# Shaping a minibinder for a YbaB/EbfC protein

The target is a YbaB/EbfC family DNA-binding protein from Streptomyces, and the binder is a helical miniprotein of 83 residues.

Target sequence: MVQLEQAREQAHRTQQALAEVSATATSRDRMVSATVDAQGAVTGLKFHSTRYRSMAAAELSAALLDTIRQAQDEATAQVSQLLQPVMPGGLDLGDALGGRGDLSEMLDAFTHGSLPGQRG

Starting binder: SREELIARAEEAVREILDLLIELIDEGGGEVDENELLQFFLHASPVYQYVLENDDIDEEEILRKIEKAEAAVERFKRRYRARQ

Backbone model:
Amino acid sequence: MVQLEQAREQAHRTQQALAEVSATATSRDRMVSATVDAQGAVTGLKFHSTRYRSMAAAELSAALLDTIRQAQDEATAQVSQLLQPVMPGGLDLGDALGGRGDLSEMLDAFTHGSLPGQRG
Amino acid sequence: SREELIARAEEAVREILDLLIELIDEGGGEVDENELLQFFLHASPVYQYVLENDDIDEEEILRKIEKAEAAVERFKRRYRARQ
Repeated sequence: MVQLEQAREQAHRTQQALAEVSATATSRDRMVSATVDAQGAVTGLKFHSTRYRSMAAAELSAALLDTIRQAQDEATAQVSQLLQPVMPGGLDLGDALGGRGDLSEMLDAFTHGSLPGQRG
Repeated sequence: SREELIARAEEAVREILDLLIELIDEGGGEVDENELLQFFLHASPVYQYVLENDDIDEEEILRKIEKAEAAVERFKRRYRARQ
């Protein structure tokens, strides 16, 4: 009974912590900052200058993608740290994913096995 | 054809960026979560991948490009409706 209650509490706290994941990265020229959630979805872009207006499409695309990727890598690290205590066998999710930043697959694995409504 | 996929991916990325710039200007330099940003995240990596690689899964890349083109058309209509 105590073990089951503790597992439910841990899953609930992990779900809440995942909902609060927010990672921000800033480009090297400081033109733009990107913020992402636990799923790697971009939740915000903030431009600190108007340099983007004078950039070629390929240049701007690469700068945005690089900045977003950096934010996603940080989010992956945060998600991996949050999931590590609840994963059996001591598996390192960061290593297993190879730093791909595919947060959807990681979250699908966790969510598939621990829906709060089903445990309630 | 690889060259055709490159050209379509480049045009889709350009159109997405043009819309994104308009959204940035409307938001005073900030863009919140929106479907356009999500699609940019998918379209831009496809464009970079096709540029960097000769051996590509053309059917998978074509499907992603088609989704990009459709999303651009949806956002253009939504944006024009706001005007």

The site on the target combines a strand, Thr43 through Phe47, with a helical surface that includes Tyr52, Ala57, Ser61, Leu65 and Ile68. The binder's first two helices lie against it, and the loop between them pairs with the strand through backbone hydrogen bonds.

Every structure here is a computed model, and every binding outcome is a prediction, not a measurement. Each mutant is built on the running best, initially the starting binder, and its replacements carry forward only if it is predicted to do better.

## Around the target's strand

Does I24W/Q38W outperform the running best?

Result: No, it is predicted to bind less well. The binder's Ile24 rests against the target's Phe47 and Tyr52, while its Gln38 hydrogen-bonds to the backbone of target Val42. Two tryptophans may be too bulky here, but the mutant cannot be placed reliably enough to tell.

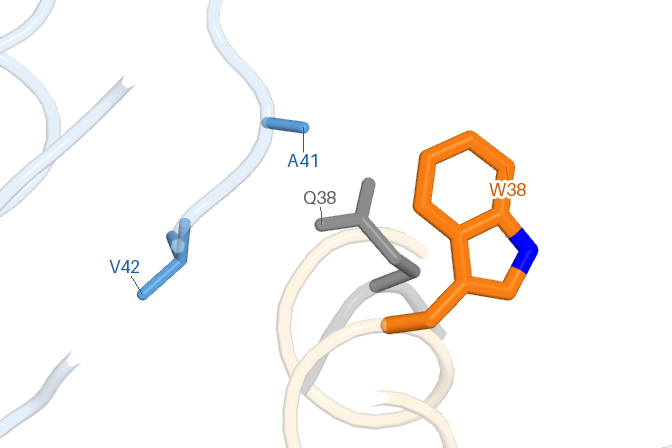
Q38W laid onto the earlier pose near Ala41 and Val42, with the old side chain gray, the new one orange and target residues blue. Only one of the repeated predictions is pictured each time, with dashes for its possible hydrogen bonds; the discussion ignores those that don't recur across predictions.

Does I24K/L37S reduce binding?

Result: Yes, predicted binding falls. Ile24 in the first helix and Leu37 in the second both cover nonpolar target residues, Val42 and Leu45 in the latter's case. A charged lysine and a small, polar serine probably suit those surfaces poorly, although the modeled pose is uncertain.

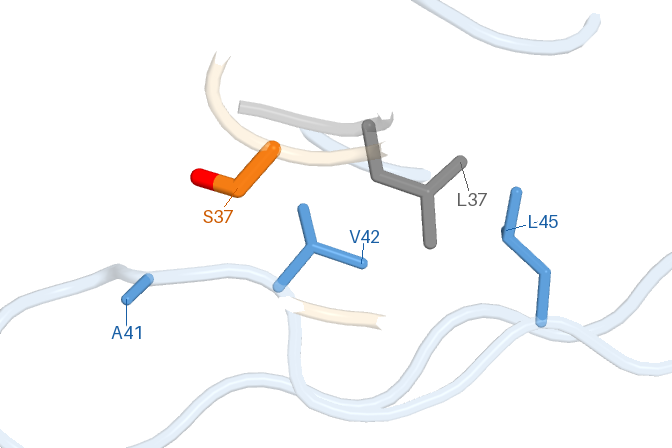
L37S beside the target's Ala41, Val42 and Leu45.

What does V31I/L37R do to binding?

Result: It impairs binding in the prediction. The binder's loop residue Val31 pairs with target Leu45 through its backbone, which isoleucine could also do. Arginine at 37, bringing charge to a greasy patch, is the likelier problem, but no dependable pose emerges.

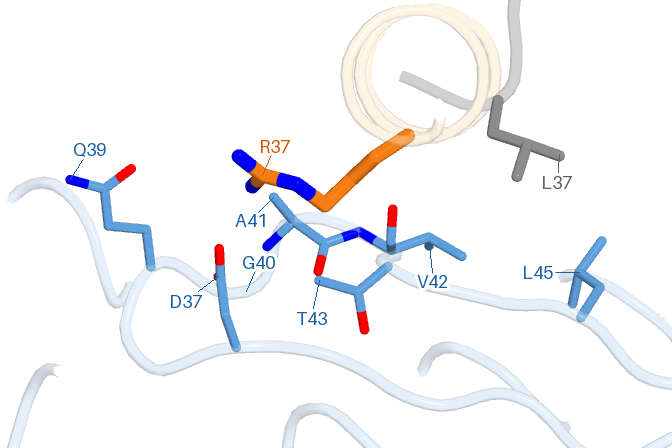
L37R overlaid on the earlier pose near target residues including Val42, Thr43 and Leu45.

Does L20R/E33M raise, lower or preserve binding?

Result: It is expected to lower it. The binder's Leu20 only grazes the target's Leu45 and Leu64, and its Glu33 meets target Thr43, partly through a backbone hydrogen bond. The mutant's placement is unresolved, though arginine among leucines could be costly because it prefers water.

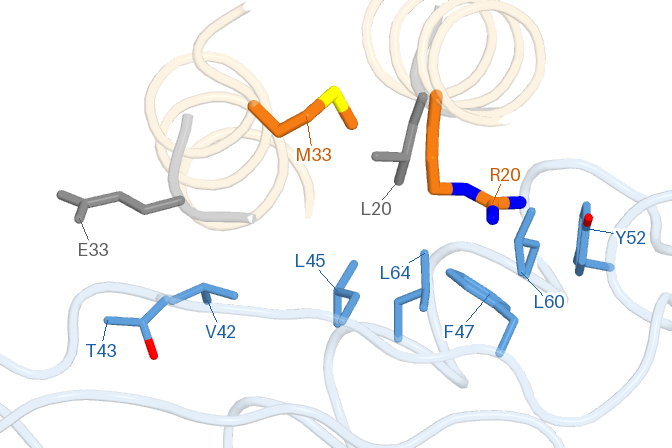
L20R/E33M superimposed on the earlier pose near the target's Thr43, Leu45, Phe47 and Leu64.

## The second helix and its neighbors

Is P45E/K76E a better binder than the running best?

Result: Yes, it is predicted to be better, and it becomes the running best. In the binder's second helix, Glu45 keeps the proline's contact with target Leu65. Position 76, in the third helix, has no lasting target contact before or after.

The pose shifts: binder Val31, Leu37 and Gln48 gain contacts with target Leu45, Gly44 and Leu65, respectively, while binder Leu41 leaves target Val42. Removing a proline may let the helix settle differently, though K76E could also contribute.

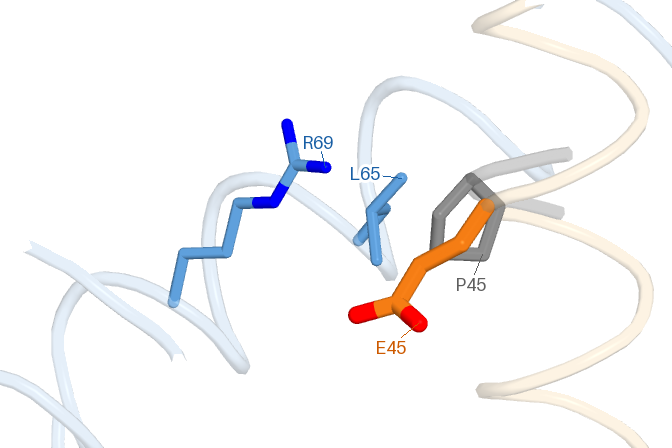
P45E near the target's Leu65 and Arg69.

Does I21H/F40L weaken binding?

Result: No, predicted binding increases greatly, and both replacements are kept. In the first helix, His21 sits against target Tyr52 as isoleucine did. In the second, Leu40 touches only target Leu64, whereas phenylalanine also reached Ser61 and Ile68.

Binder Leu20 now meets target Phe47, and binder Gln48 hydrogen-bonds to the backbone of target Ala58, although Val31 loses its side-chain contact with target Leu45. Shedding a bulky ring may help its neighbors seat, but neither replacement is tested alone.

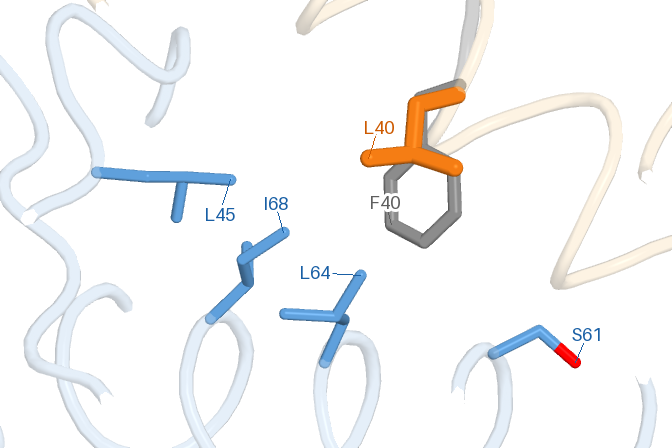
F40L among the target's Leu45, Ser61, Leu64 and Ile68.

How does E45I/Q48L affect binding?

Result: It severely impairs predicted binding, leaving no trustworthy pose. Binder Glu45 lies against target Leu65. Binder Gln48 hydrogen-bonds to the target's Ser61 and Ala58 backbone while touching Ala62 and Leu65. A leucine side chain cannot form hydrogen bonds, which may explain part of the loss.

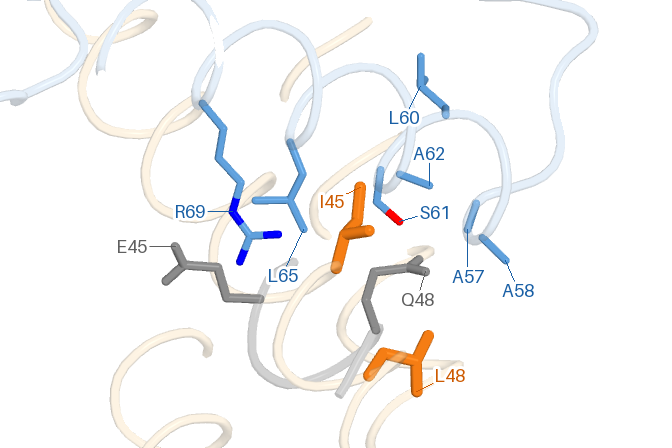
E45I/Q48L laid onto the earlier pose near the target's Ala58, Ser61, Ala62, Leu65 and Arg69.

Does E30V/L41V strengthen, weaken or maintain binding?

Result: It is predicted to strengthen it, making this the new running best. In the loop, Val30 stays against target Lys46 but gives up the glutamate's salt bridge. In the second helix, Val41 only brushes target Val42, Leu65 and Ile68, where leucine had firmer contact with Ile68.

Binder Gln38, Leu40 and Gln48 also lose contact with target Ala41, Leu64 and Leu65, respectively. These losses do not explain the gain. One possibility is that valine, which favors extended backbones, steadies the loop's pairing with the strand.

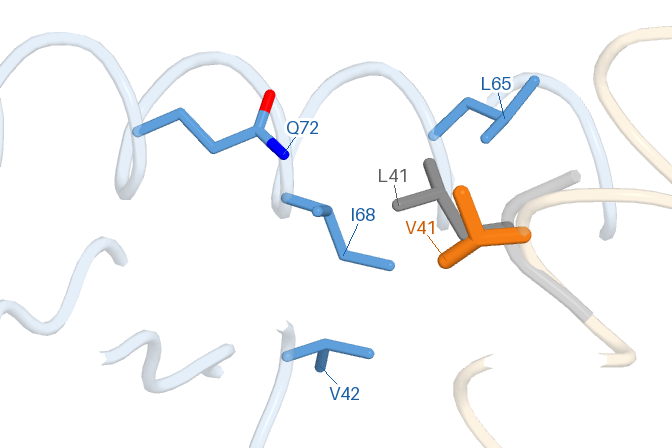
L41V facing the target's Val42, Leu65, Ile68 and Gln72.

Does V31T/Q48N improve on the running best?

Result: No, it falls far short in the prediction and cannot be positioned with confidence. Threonine adds a hydroxyl where the binder's loop pairs with target Leu45. Asparagine keeps the amide of Gln48 on a shorter arm, which may fail to reach the target's Ala58 and Ser61.

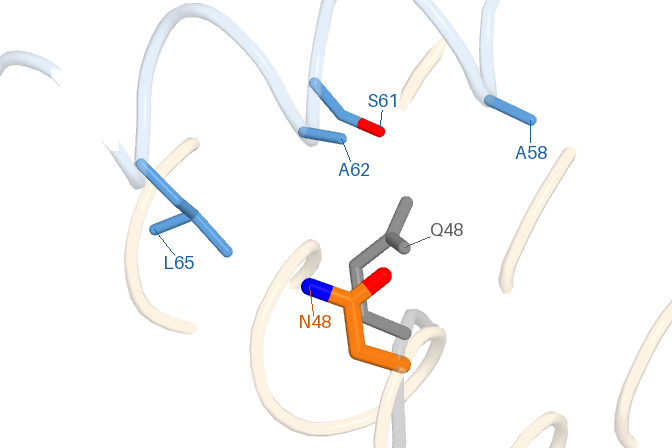
Q48N overlaid on the earlier pose near the target's Ala58, Ser61, Ala62 and Leu65.

## The first helix and the strand edge

Does R14Y/L37S reduce binding?

Result: Yes, predicted binding drops sharply. In the first helix, Tyr14 lies against target Ala57 and hydrogen-bonds to its backbone, where arginine made only glancing contact. Ser37 retains target Leu45 but loses the leucine's contacts with Val42 and Gly44.

The loop also loses the backbone bond from Gly29 to target Phe47 and the contact from Val30 to target Lys46. Gains elsewhere, including a hydrogen bond from His21 to target Arg53, apparently cannot offset a loosened strand edge.

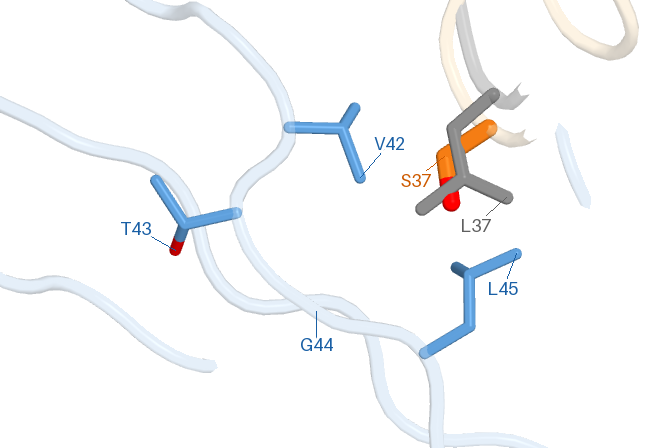
L37S beside the target's Val42, Thr43, Gly44 and Leu45.

What effect does V30T/L37Q have on binding?

Result: It greatly impairs predicted binding. Both replacements put polar groups along the target's strand: threonine beside Lys46, and glutamine where leucine covers Val42, Gly44 and Leu45. The pose is unreliable, but the outcome fits a preference for a hydrophobic side chain at binder position 37.

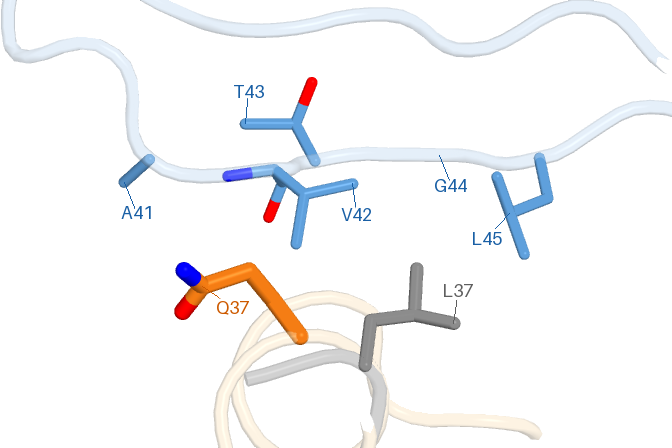
L37Q superimposed on the earlier pose beside target residues Ala41 through Leu45.

Does V13F/I24A raise, lower or preserve binding?

Result: It lowers it in the model. Near one end of the first helix, Phe13 reaches the target's Ala57, Leu60, Ser61 and Leu64, much more than valine did. At the other, Ala24 scarcely reaches target Phe47 and Tyr52. Binder Glu10 and Tyr47 pick up target Ala57 as Leu17 loses it. Uncovering the aromatic pair may cost more than the new ring supplies.

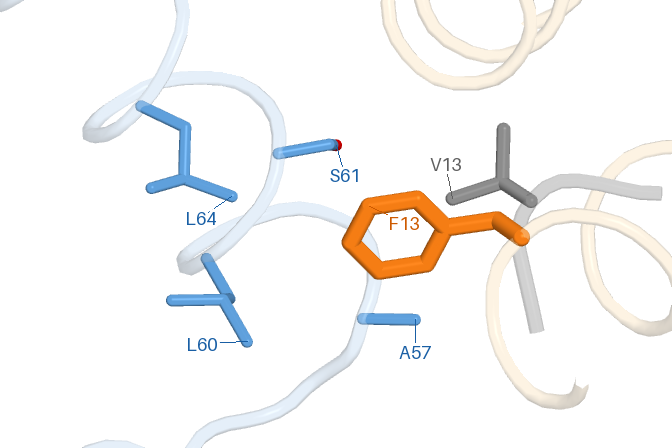
V13F near the target's Ala57, Leu60, Ser61 and Leu64.

Does G29A/V41A outperform the running best?

Result: No, it is predicted to underperform by a wide margin. Binder Ala29 keeps the backbone bond to target Phe47, and binder Ala41 skims the same residues as valine. His21 and Leu37 even gain target Arg53 and Thr43, respectively, so the contacts do not account for the drop. The loop may need a backbone shape that glycine adopts more easily.

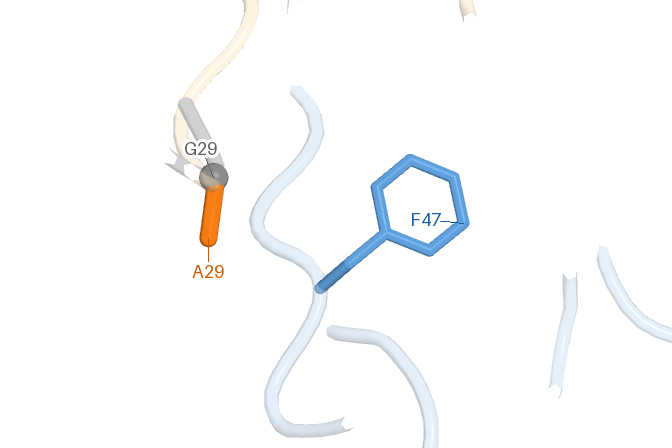
G29A beside the target's Phe47.

## Side chains on both helices and the loop

Does L20F/Y47F weaken binding?

Result: Yes, predicted binding is much weaker. Binder Leu20 rests against target Phe47, and binder Tyr47, in the second helix, against target Ala58. The first replacement adds bulk and the second removes a hydroxyl. Crowding at 20 is plausible, but the uncertain pose leaves the cause open.

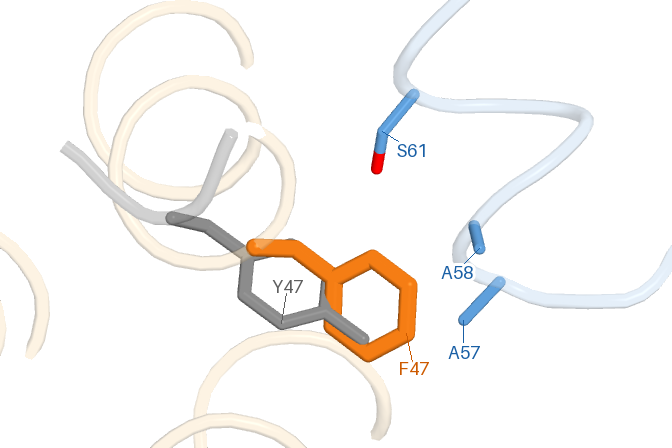
Y47F near the target's Ala57, Ala58 and Ser61.

What does V13T/L37A do to binding?

Result: It is expected to impair binding badly, and no convincing pose is found. Binder Val13 makes only light contact with target Ala57 and Ser61, and threonine is similar in size. Alanine at 37 is nonpolar but probably too short to cover target Val42, Gly44 and Leu45, suggesting that size matters there too.

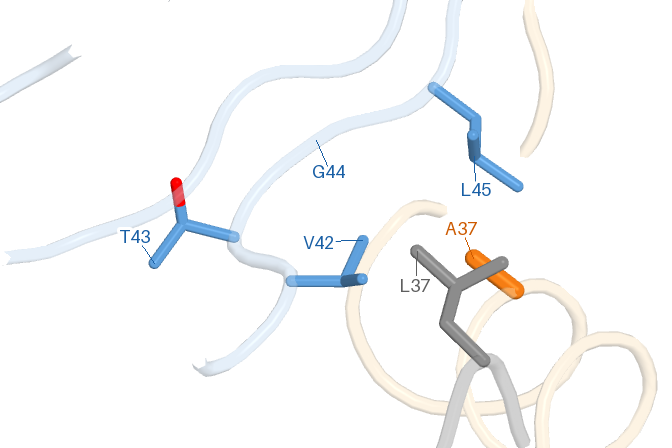
L37A beside the target's Val42, Thr43, Gly44 and Leu45.

Does D25Q/V30Q increase, decrease or maintain binding?

Result: It decreases predicted binding steeply. Binder Asp25, late in the first helix, now hardly touches target Tyr52, while Val30 lies along target Lys46. Glutamine at 30 offers neither valine's branched shape nor the original glutamate's charge. That may matter, though the mutant has no well-defined placement.

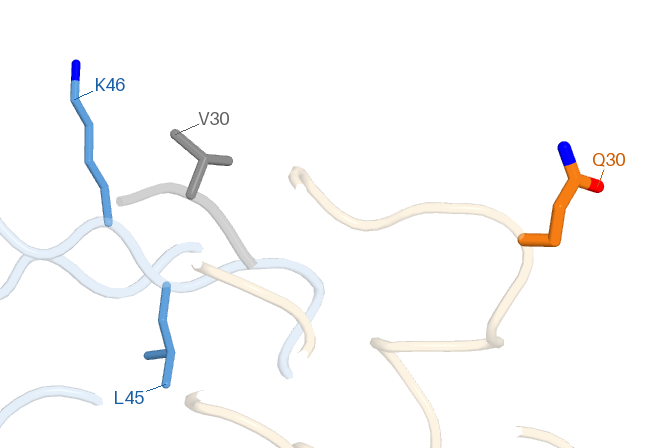
V30Q laid onto the earlier pose near the target's Leu45 and Lys46.

Is V31I/E45G a better binder than the running best?

Result: No, it is predicted to be far worse. Binder Ile31 keeps the backbone bond to target Leu45 and adds side-chain contact. Binder Gly45, however, almost loses target Leu65 and forfeits the salt bridge that Glu45 makes with target Arg69 in the running best. Glycine may also loosen the helix. Despite some gains elsewhere, binder Leu17 and Leu20 lose target Ala57 and Phe47, respectively.

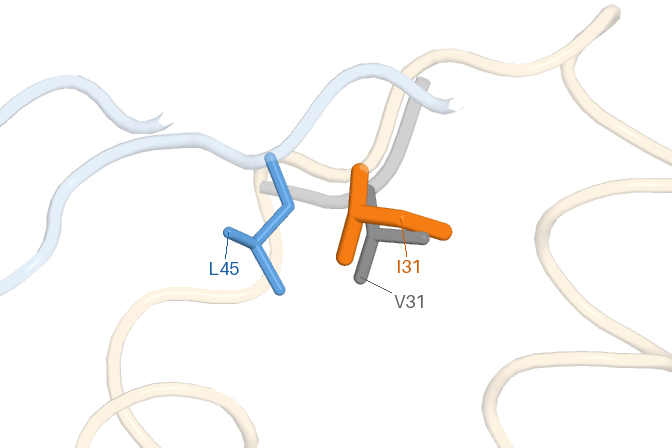
V31I beside the target's Leu45.

Does R14W/H21Y reduce binding?

Result: No, predicted binding holds about level, and the running best stays. In the first helix, Trp14 covers target Ala56 and Ala57, while Tyr21 keeps target Tyr52 and adds Leu60. Binder Tyr47 also gains target Ala57. These positions seem to have room for larger rings, but the extra contact brings no evident benefit.

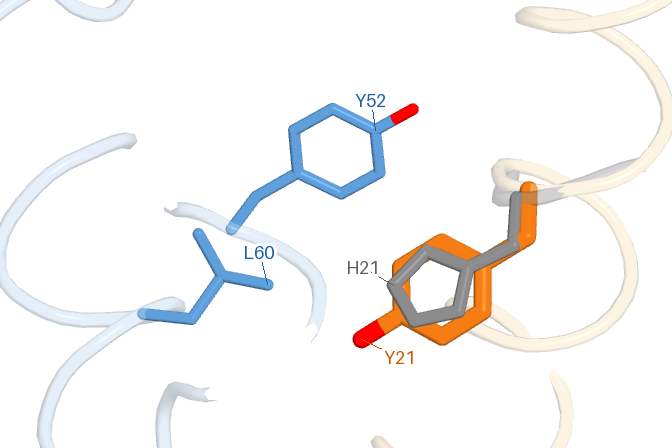
H21Y near the target's Tyr52 and Leu60.

## What this target wants

The overall best design carries I21H/E30V/F40L/L41V/P45E/K76E. It has a confidently modeled interface and is predicted to bind far better than the start.

Final binder: SREELIARAEEAVREILDLLHELIDEGGGVVDENELLQFLVHASEVYQYVLENDDIDEEEILRKIEKAEAAVERFERRYRARQ

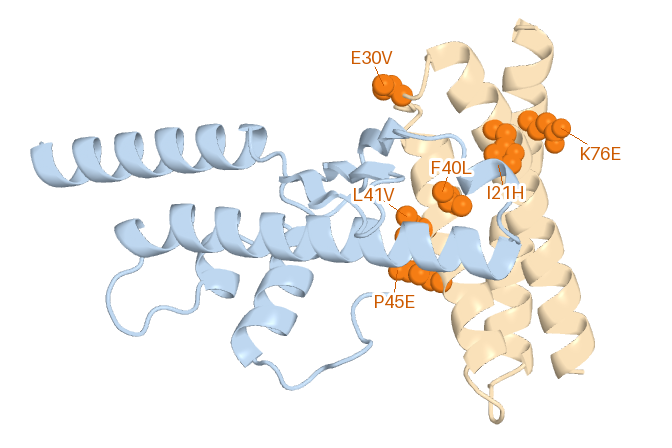
The final complex, with the target pale blue, the binder pale orange and side chains that differ from the start as orange spheres.

Because the replacements come in pairs, preferences at single positions are inferences. Along the strand, the predictions favor a binder loop of Gly29, Val30 and Val31, bonded to the backbone of target Phe47 and Leu45. Next to it, they favor leucine at 37 over target Val42, Gly44 and Leu45. Every mutant with a smaller, polar or charged residue there fares worse.

On the first helix, they favor medium aliphatic side chains: Leu17 against target Ala57 and Leu60, Leu20 against target Phe47, and Ile24 against target Phe47 and Tyr52. Histidine or tyrosine at 21 can sit beside that Tyr52.

On the second helix, they favor the smaller Leu40 and Val41, followed by well-placed polar groups. Glu45 spans target Leu65 and Arg69, and Gln48 has the length to hydrogen-bond to target Ala58 and Ser61.

The predictions argue against rings or positive charges at binder positions 20 and 24, against shrinking 24 or 37, and against giving up Gly29, Glu45 or Gln48. Added contact alone is a poor guide: what they favor is a fit that keeps the strand paired, the nonpolar patches covered and the polar partners within reach.